Mutating a minibinder against a PepSY-like protein

The target is a beta-lactamase-inhibitor-like PepSY-like domain-containing protein from Pseudomonadota.

Target sequence: MKTFLTTVAALTIAIPALAKEEEIMMNEAPDAAVATAQANSQGREFDGVLRQIEQGVLMYEFIGTKVDGLGFAVEVFADGTLWETAEEITMEQVPEIVVAAFNADLPGFLPEIIEKNTREDGTLVVYEFEGQFNGEMTEAEVHEDGSNFSIESDDEG

Starting minibinder: MRERVIRLLDAAYERDKSRSGHRLVLALRRAYEAGDEEEFAAILEAAKDDPRIEDIVEFYREEVGR

This is the structural model for those sequences.
């Protein structure tokens, strides 16, 4: 069972409007999005593509599995603009300053999935922690320098 | 007008660096810079109640849509 980024996209329940996620074939994604995803795959193959609409924003998420069984993904706008690359990692791979910030801001949260996300063509690195917290699926983020803690969860929960 | 929209978008990102806020601001910025008025307006309408972009929604109503 794949335990990575699909859940992240599905958990972005920021609006009661239809946040719809649909698995599609690679050839059903725009050529520009496929090209960008392949350019940012580091030579790895994708095993799934999700078409997502959130807050009126159409995105394509290209998902794969690394040799160690952890996930990776590339998220692209329909016009081929890169939004984010993601690598599932372990807690031991998280910088100490980020761990300290995470534990200080959200004590008692035991993440089930941890991701190193790269945005803005590599100039912004953000660590994302996902899991159940107080009975809700919760996503917390901390920038690589330990700043800008943020949290998003399912209020209906 | 063009520079005003970009400044409002940049300010929105500076106020809220969450994943969903960043994604929303970036999507609006790219649609605006591409001249895709239809996509820009569609995103604004879908997210019009989001407090992170309240000032952009108000500006757009006053200057272009009323």

All structures and binding effects here come from computation, not from experiment.

The first variant changes the starting binder, our initial reference, from K to E at position 17, H to F at 22, R to Y at 30 and D to K at 50. Computed binding goes down sharply. In the reference, binder K17 lies against target H143 and N148, binder H22 against target W83, R119 and E120, and binder R30 against target F77 and T81. The variant cannot be placed reliably, so its new contacts are unknown.

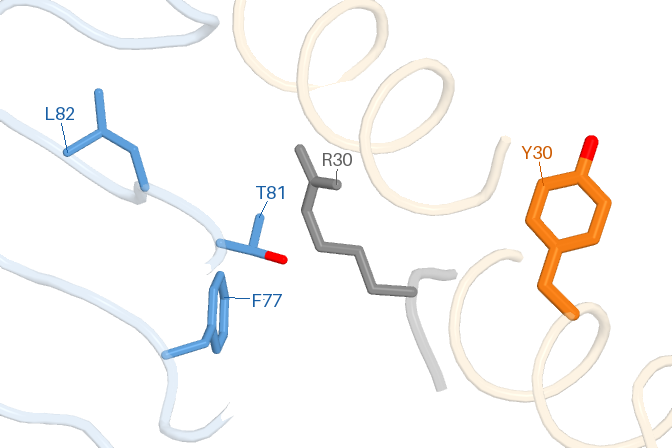
R to Y at position 30, overlaid on the reference pose near target F77 and T81, with the old side chain gray, the new one orange and the target blue. Each close-up shows one of several predicted models, with close polar atoms joined by dashes; the text follows the consensus of the predictions, so the two can differ.

Next come S to N at position 18, L to F at 26, R to Q at 30 and R to S at 52. This variant is predicted to bind worse. Binder S18 and R52 only graze the target, whereas L26 and R30 cover target F77 and its neighbors. Disturbing that aromatic patch may be the cost, but the new pose is uncertain.

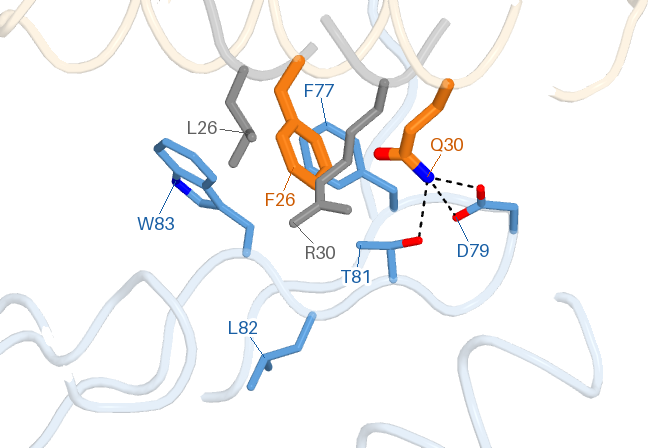
R to Q at position 30 and L to F at 26, near target F77, T81 and W83.

Pairing R to Q at position 23 with L to K at 24 is predicted to be very damaging. Binder R23 forms a salt bridge with target E54 and rests on M59 and W83, while binder L24 just brushes target Q55. Glutamine is shorter and uncharged, but no dependable pose emerges, and either mutation could be responsible.

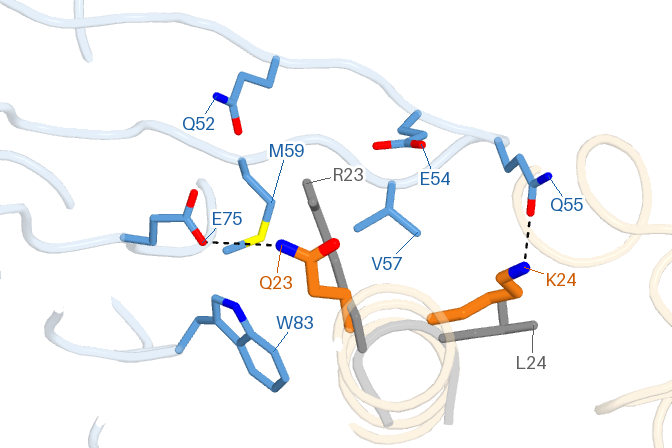
R to Q at position 23 and L to K at 24, near target E54, Q55, M59 and W83.

A to S at position 34 is predicted to be tolerated, with essentially no change. Neither side chain makes lasting contact with the target, so the added hydroxyl has no partner there. The reference keeps its alanine.

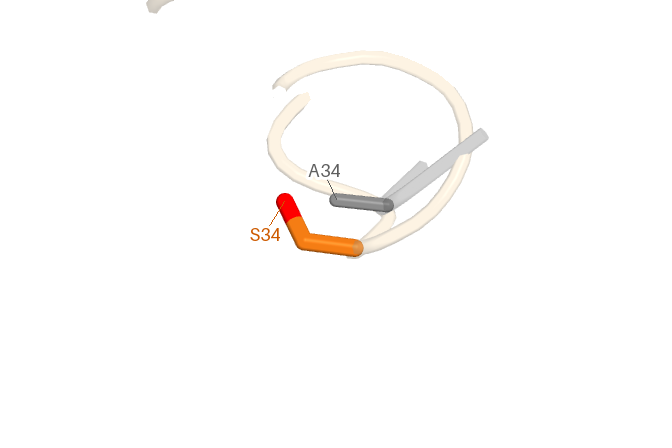
A to S at position 34, with no target residue close enough to show.

With K to H at position 17, A to M at 27, R to L at 30 and A to G at 47, computed binding falls steeply. Binder A27 sits against target V57 and F77, where methionine may be too large, and glycine could loosen the binder's third helix. Without a trustworthy pose, these remain guesses about a combined effect.

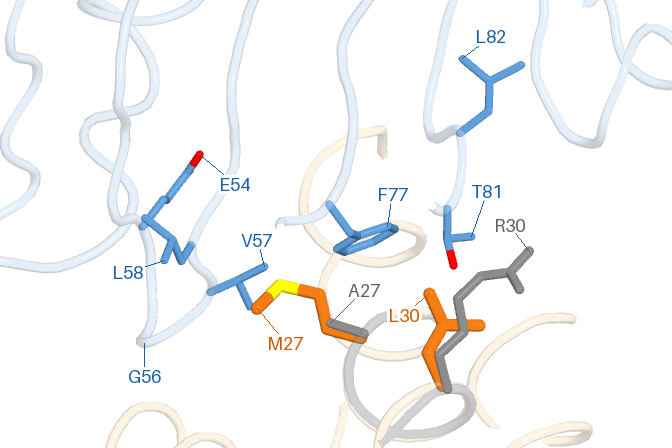
R to L at position 30 and A to M at 27, overlaid on the reference pose near target V57, F77 and T81.

A variant with S to V at position 18 and D to E at 50 is predicted to bind worse. Both are binder loop positions, S18 skimming target E141, S150 and E152, and D50 skimming target Q55. Such light contacts do not explain the loss, and the new arrangement is unresolved.

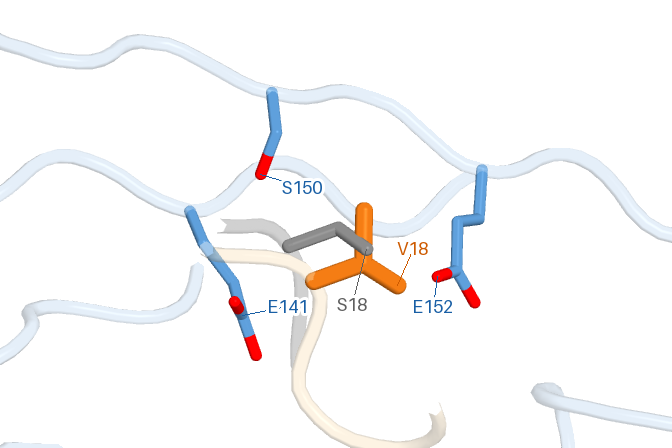
S to V at position 18, near target E141, S150 and E152.

For A to D at position 46, computed binding goes down. Binder A46, in the third helix, rests against target Q55. The variant has no reliable pose, but a larger, negative side chain plausibly fits poorly beside a turn flanked by target E54.

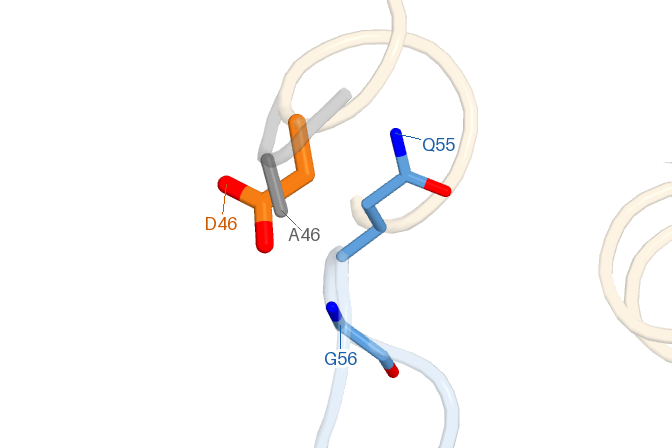
A to D at position 46, beside target Q55 and G56.

On its own, R to Q at position 30 is predicted to be highly damaging. The long side chain of binder R30 lies across target F77 and T81, and glutamine offers less reach and no charge. Although the pose is uncertain, this isolates R30 as important. Why the earlier combination containing this mutation lost less is unclear.

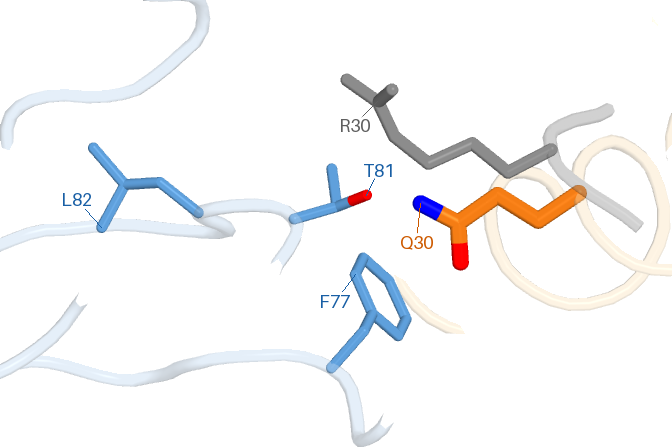
R to Q at position 30, near target F77, T81 and L82.

K to H at position 17, now alone, is predicted to be advantageous. The lysine in this binder loop touched target H143 and N148; histidine keeps only N148, and binder H22 loses contact with target R119 and E120. The contacts do not account for the gain, but the result shows how a group of mutations can mask a useful one. H17 enters the reference.

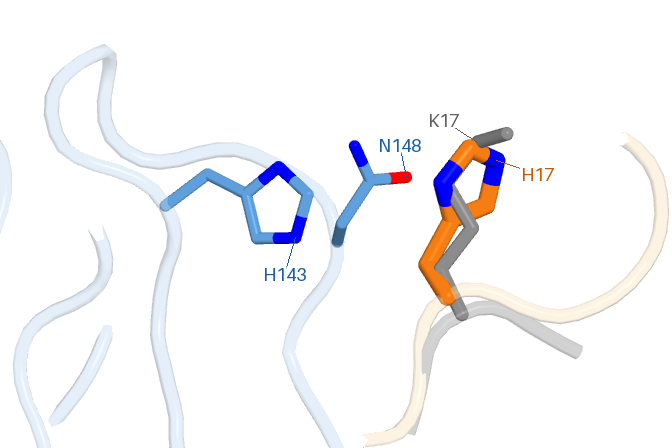
K to H at position 17, beside target H143 and N148.

The next variant carries Y to V at position 13, R to Y at 23, R to Q at 30 and D to A at 49, and is predicted to bind much worse. In the current reference, binder Y13 hydrogen bonds to target E120, and binder R23 and R30 form salt bridges with target E54 and D79, respectively. The replacements lack the groups for these bonds, and no clear pose is found. Q30 was already costly alone, so the others cannot be judged.

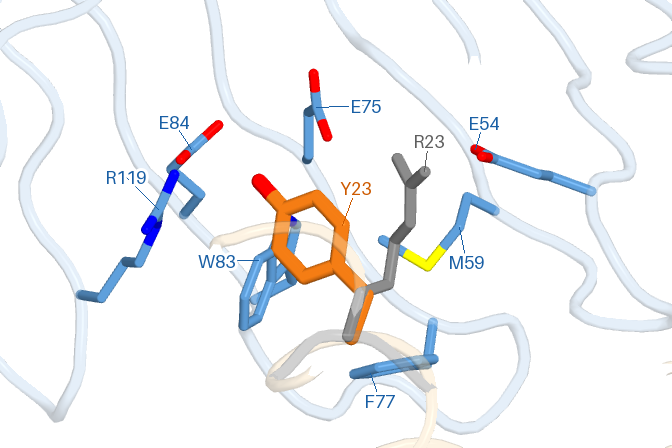
R to Y at position 23, overlaid on the reference pose near target E54, M59 and W83.

Computed binding drops with L to I at position 24. Both side chains only graze target Q55 and V57, and binder R23 even gains some contact with target E54. With the interface offering no explanation, one possibility is that isoleucine, branched close to the backbone, suits the binder's second helix less well.

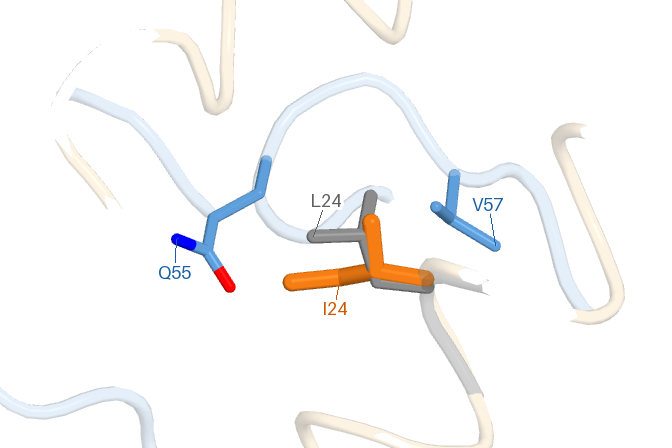
L to I at position 24, near target Q55 and V57.

R to F at position 23 is predicted to bind better. The salt bridge to target E54 disappears, but the ring lies against target E54, Q55, V57, M59, F77 and W83, suggesting that broad packing can replace the charge here. Binder R19 gains contact with target W83 and a salt bridge to E141, and binder S20 gains a backbone hydrogen bond to target Q55, while binder A46, A47 and D50 let go of that glutamine. F23 is carried forward.

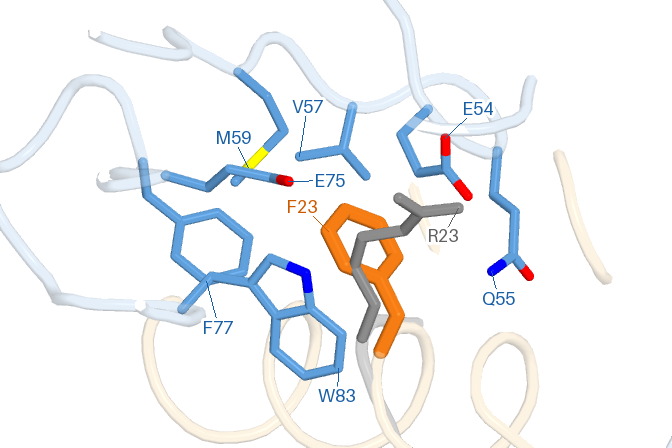
R to F at position 23, among target E54, V57, M59, F77 and W83.

Together, Y to F at position 13, R to Y at 19, S to T at 20 and A to F at 27 are predicted to be severely damaging. Binder R19 forms salt bridges with target E75, E84, E128 and E141, an acidic cluster that tyrosine cannot neutralize. Binder position 13 also loses the hydroxyl that bonded to target E120, and position 27 becomes much bulkier. The pose is unreliable, and the blame cannot be divided.

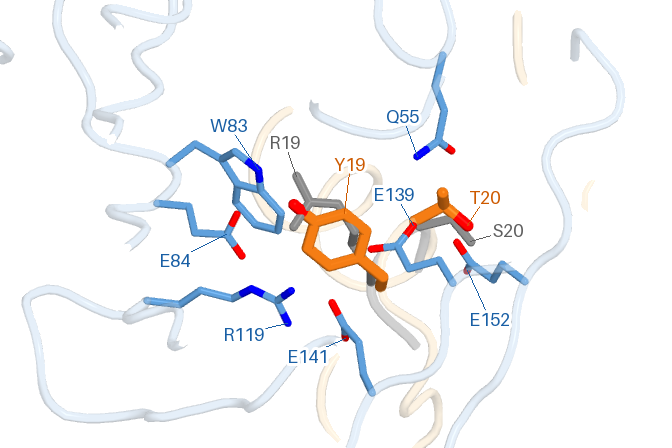
R to Y at position 19 and S to T at 20, overlaid on the reference pose near target E84, E141 and E152.

With F back to R at position 23, L to K at 26, A to G at 27 and E to L at 37, computed binding goes up. Binder R23 regains its salt bridge to target E54 and now also hydrogen bonds to the backbone of E54 and V57. Binder K26 keeps leucine's contact with target W83 but not F77, G27 hardly meets target V57 and F77, and L37 stays off the interface. The added positive charge may suit this acidic target, though no mutation can be credited individually. All four join the reference.

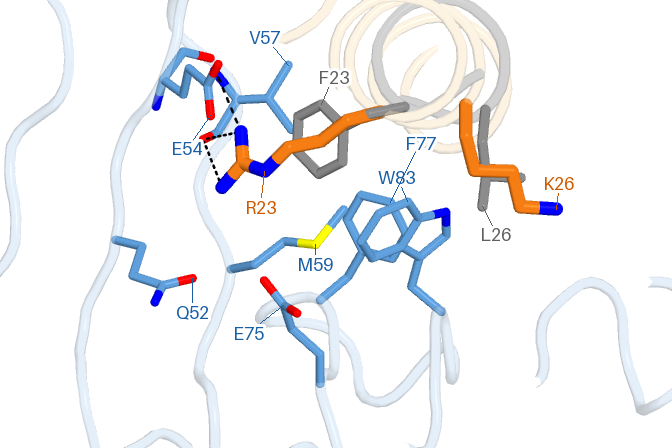
F to R at position 23 and L to K at 26, near target E54, V57, M59 and W83.

R to F at position 30 is predicted to bind far worse. The ring still lies on target F77 and T81, but arginine's contact and salt bridge with target D79 are gone. Hydrophobic cover alone appears insufficient at this binder position.

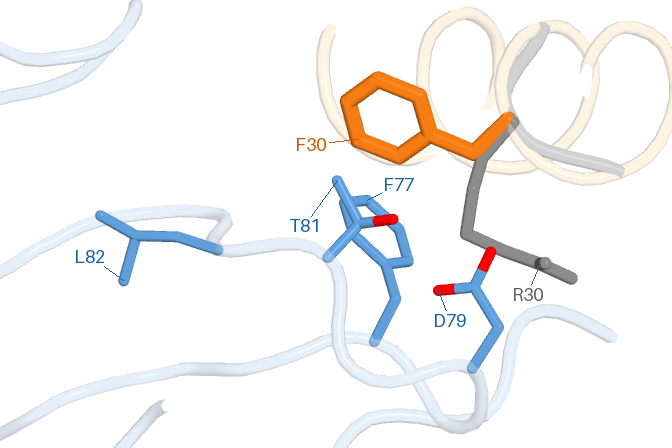
R to F at position 30, near target F77, D79 and T81.

Combining R to D at position 19 with R to S at 23 sends computed binding down steeply. No pose is convincing, but aspartate would bring negative charge to the target glutamates that binder R19 pairs with. Serine would provide neither arginine's reach nor phenylalanine's surface over target M59 and W83. Either could contribute.

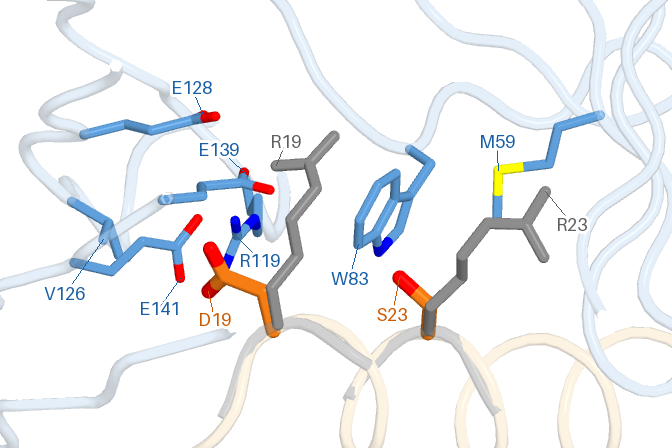
R to D at position 19 and R to S at 23, overlaid on the reference pose near target W83, E128 and E141.

R to I at position 23 is predicted to be damaging. Isoleucine retains contact with target E54, V57, M59 and W83 but loses the salt bridge and the hydrogen bonds to the target backbone. Binder R19 picks up target E54, while binder D50 loses its bond to target Q55. Unlike phenylalanine, isoleucine does not reach target F77, so it may offer too little packing in exchange for the polar bonds.

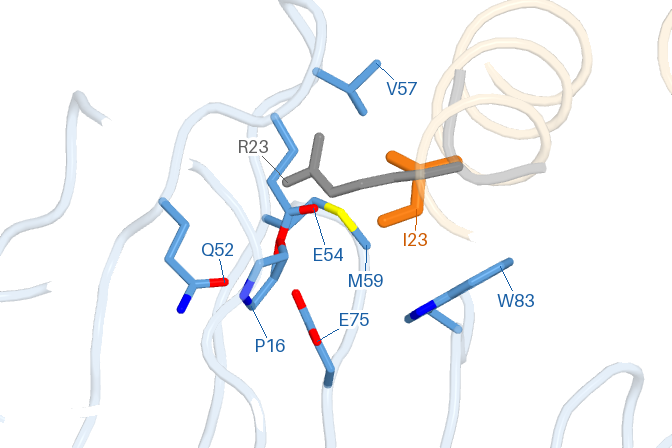
R to I at position 23, near target E54, V57, M59 and W83.

A variant with G to L at position 21 and I to V at 56 is predicted to bind better. Neither position contacts the target steadily, before or after. Elsewhere, binder Y13 gains a hydrogen bond to target H143, binder H17 a backbone hydrogen bond to target S150, and binder S18 contact with target E152, while binder A47 loses its packing against target Q55. The effect seems indirect, perhaps because replacing glycine steadies the second helix, though the mutations are not separated. Both pass into the reference.

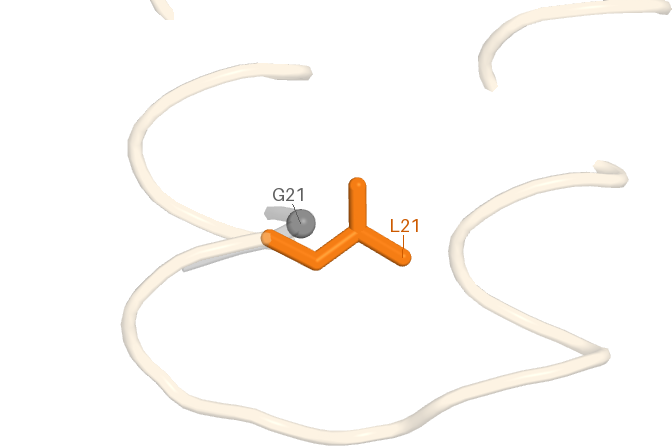
G to L at position 21, with no target residue near enough to show.

For S to A at position 20, R to K at 30, A to K at 47 and D to E at 50, computed binding goes down a long way. Binder A20 keeps the backbone bond to target E152 but lacks serine's side-chain bond. Binder K30 preserves the salt bridge to target D79 with less packing against it, and binder K47 bonds to target Q55 as E50 loses hold of it. The contacts just gained by binder Y13, H17 and S18 also vanish. These modest-looking substitutions may together disturb the fit.

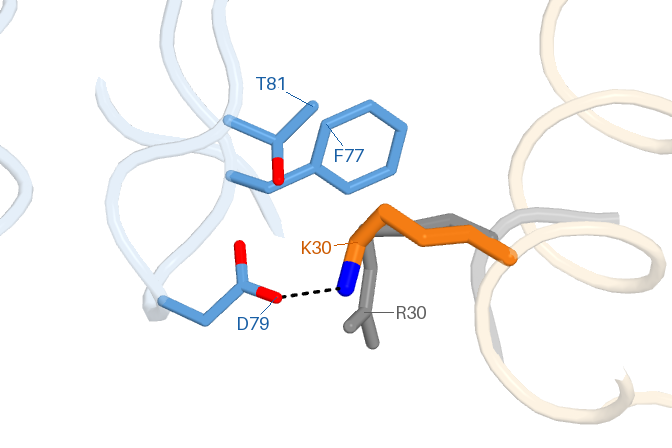
R to K at position 30, near target F77, D79 and T81.

The best design overall carries H17, L21, K26, G27, L37 and V56, with R23 restored. It has a confidently modelled interface and is predicted to bind far better than the starting binder.

Final sequence: MRERVIRLLDAAYERDHSRSLHRLVKGLRRAYEAGDLEEFAAILEAAKDDPRIEDVVEFYREEVGR

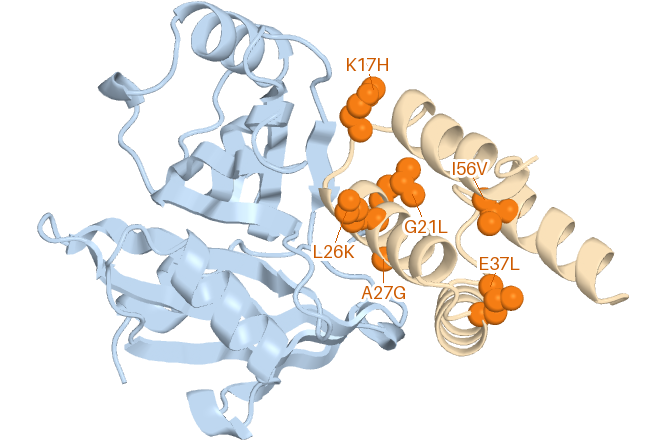
The final complex, with the target pale blue, the binder pale orange and side chains that differ from the start as orange spheres.

Against this target, the predictions favor a helix that lays long, positive side chains across a hydrophobic patch bordered by acids. Binder R30 has the clearest support: it covers target F77 and T81 and pairs with D79, and either glutamine or phenylalanine alone costs heavily. Binder position 23 favors arginine, bonding to target E54 and the nearby backbone, or phenylalanine, spreading over target V57, M59, F77 and W83. Binder R19 serves target E75, E84, E128 and E141, while binder K26 ends up against target F77 and W83 with a salt bridge to E120. Those two positions were changed only in combinations, so the evidence is weaker.

Around this center, the predictions favor histidine at binder position 17 and leucine at 24, and the best design keeps a small residue at 27. It also holds polar bonds from binder Y13 to target H143, binder S20 to target E152, binder H22 to target R119 and E120, and binder D50 to target Q55. Positions away from the interface deserve attention too, as the L21 and V56 pair suggests. The predictions argue against replacing R30, putting isoleucine at binder position 23 or 24, placing aspartate at 46 and, more tentatively, removing the positive charge at 19.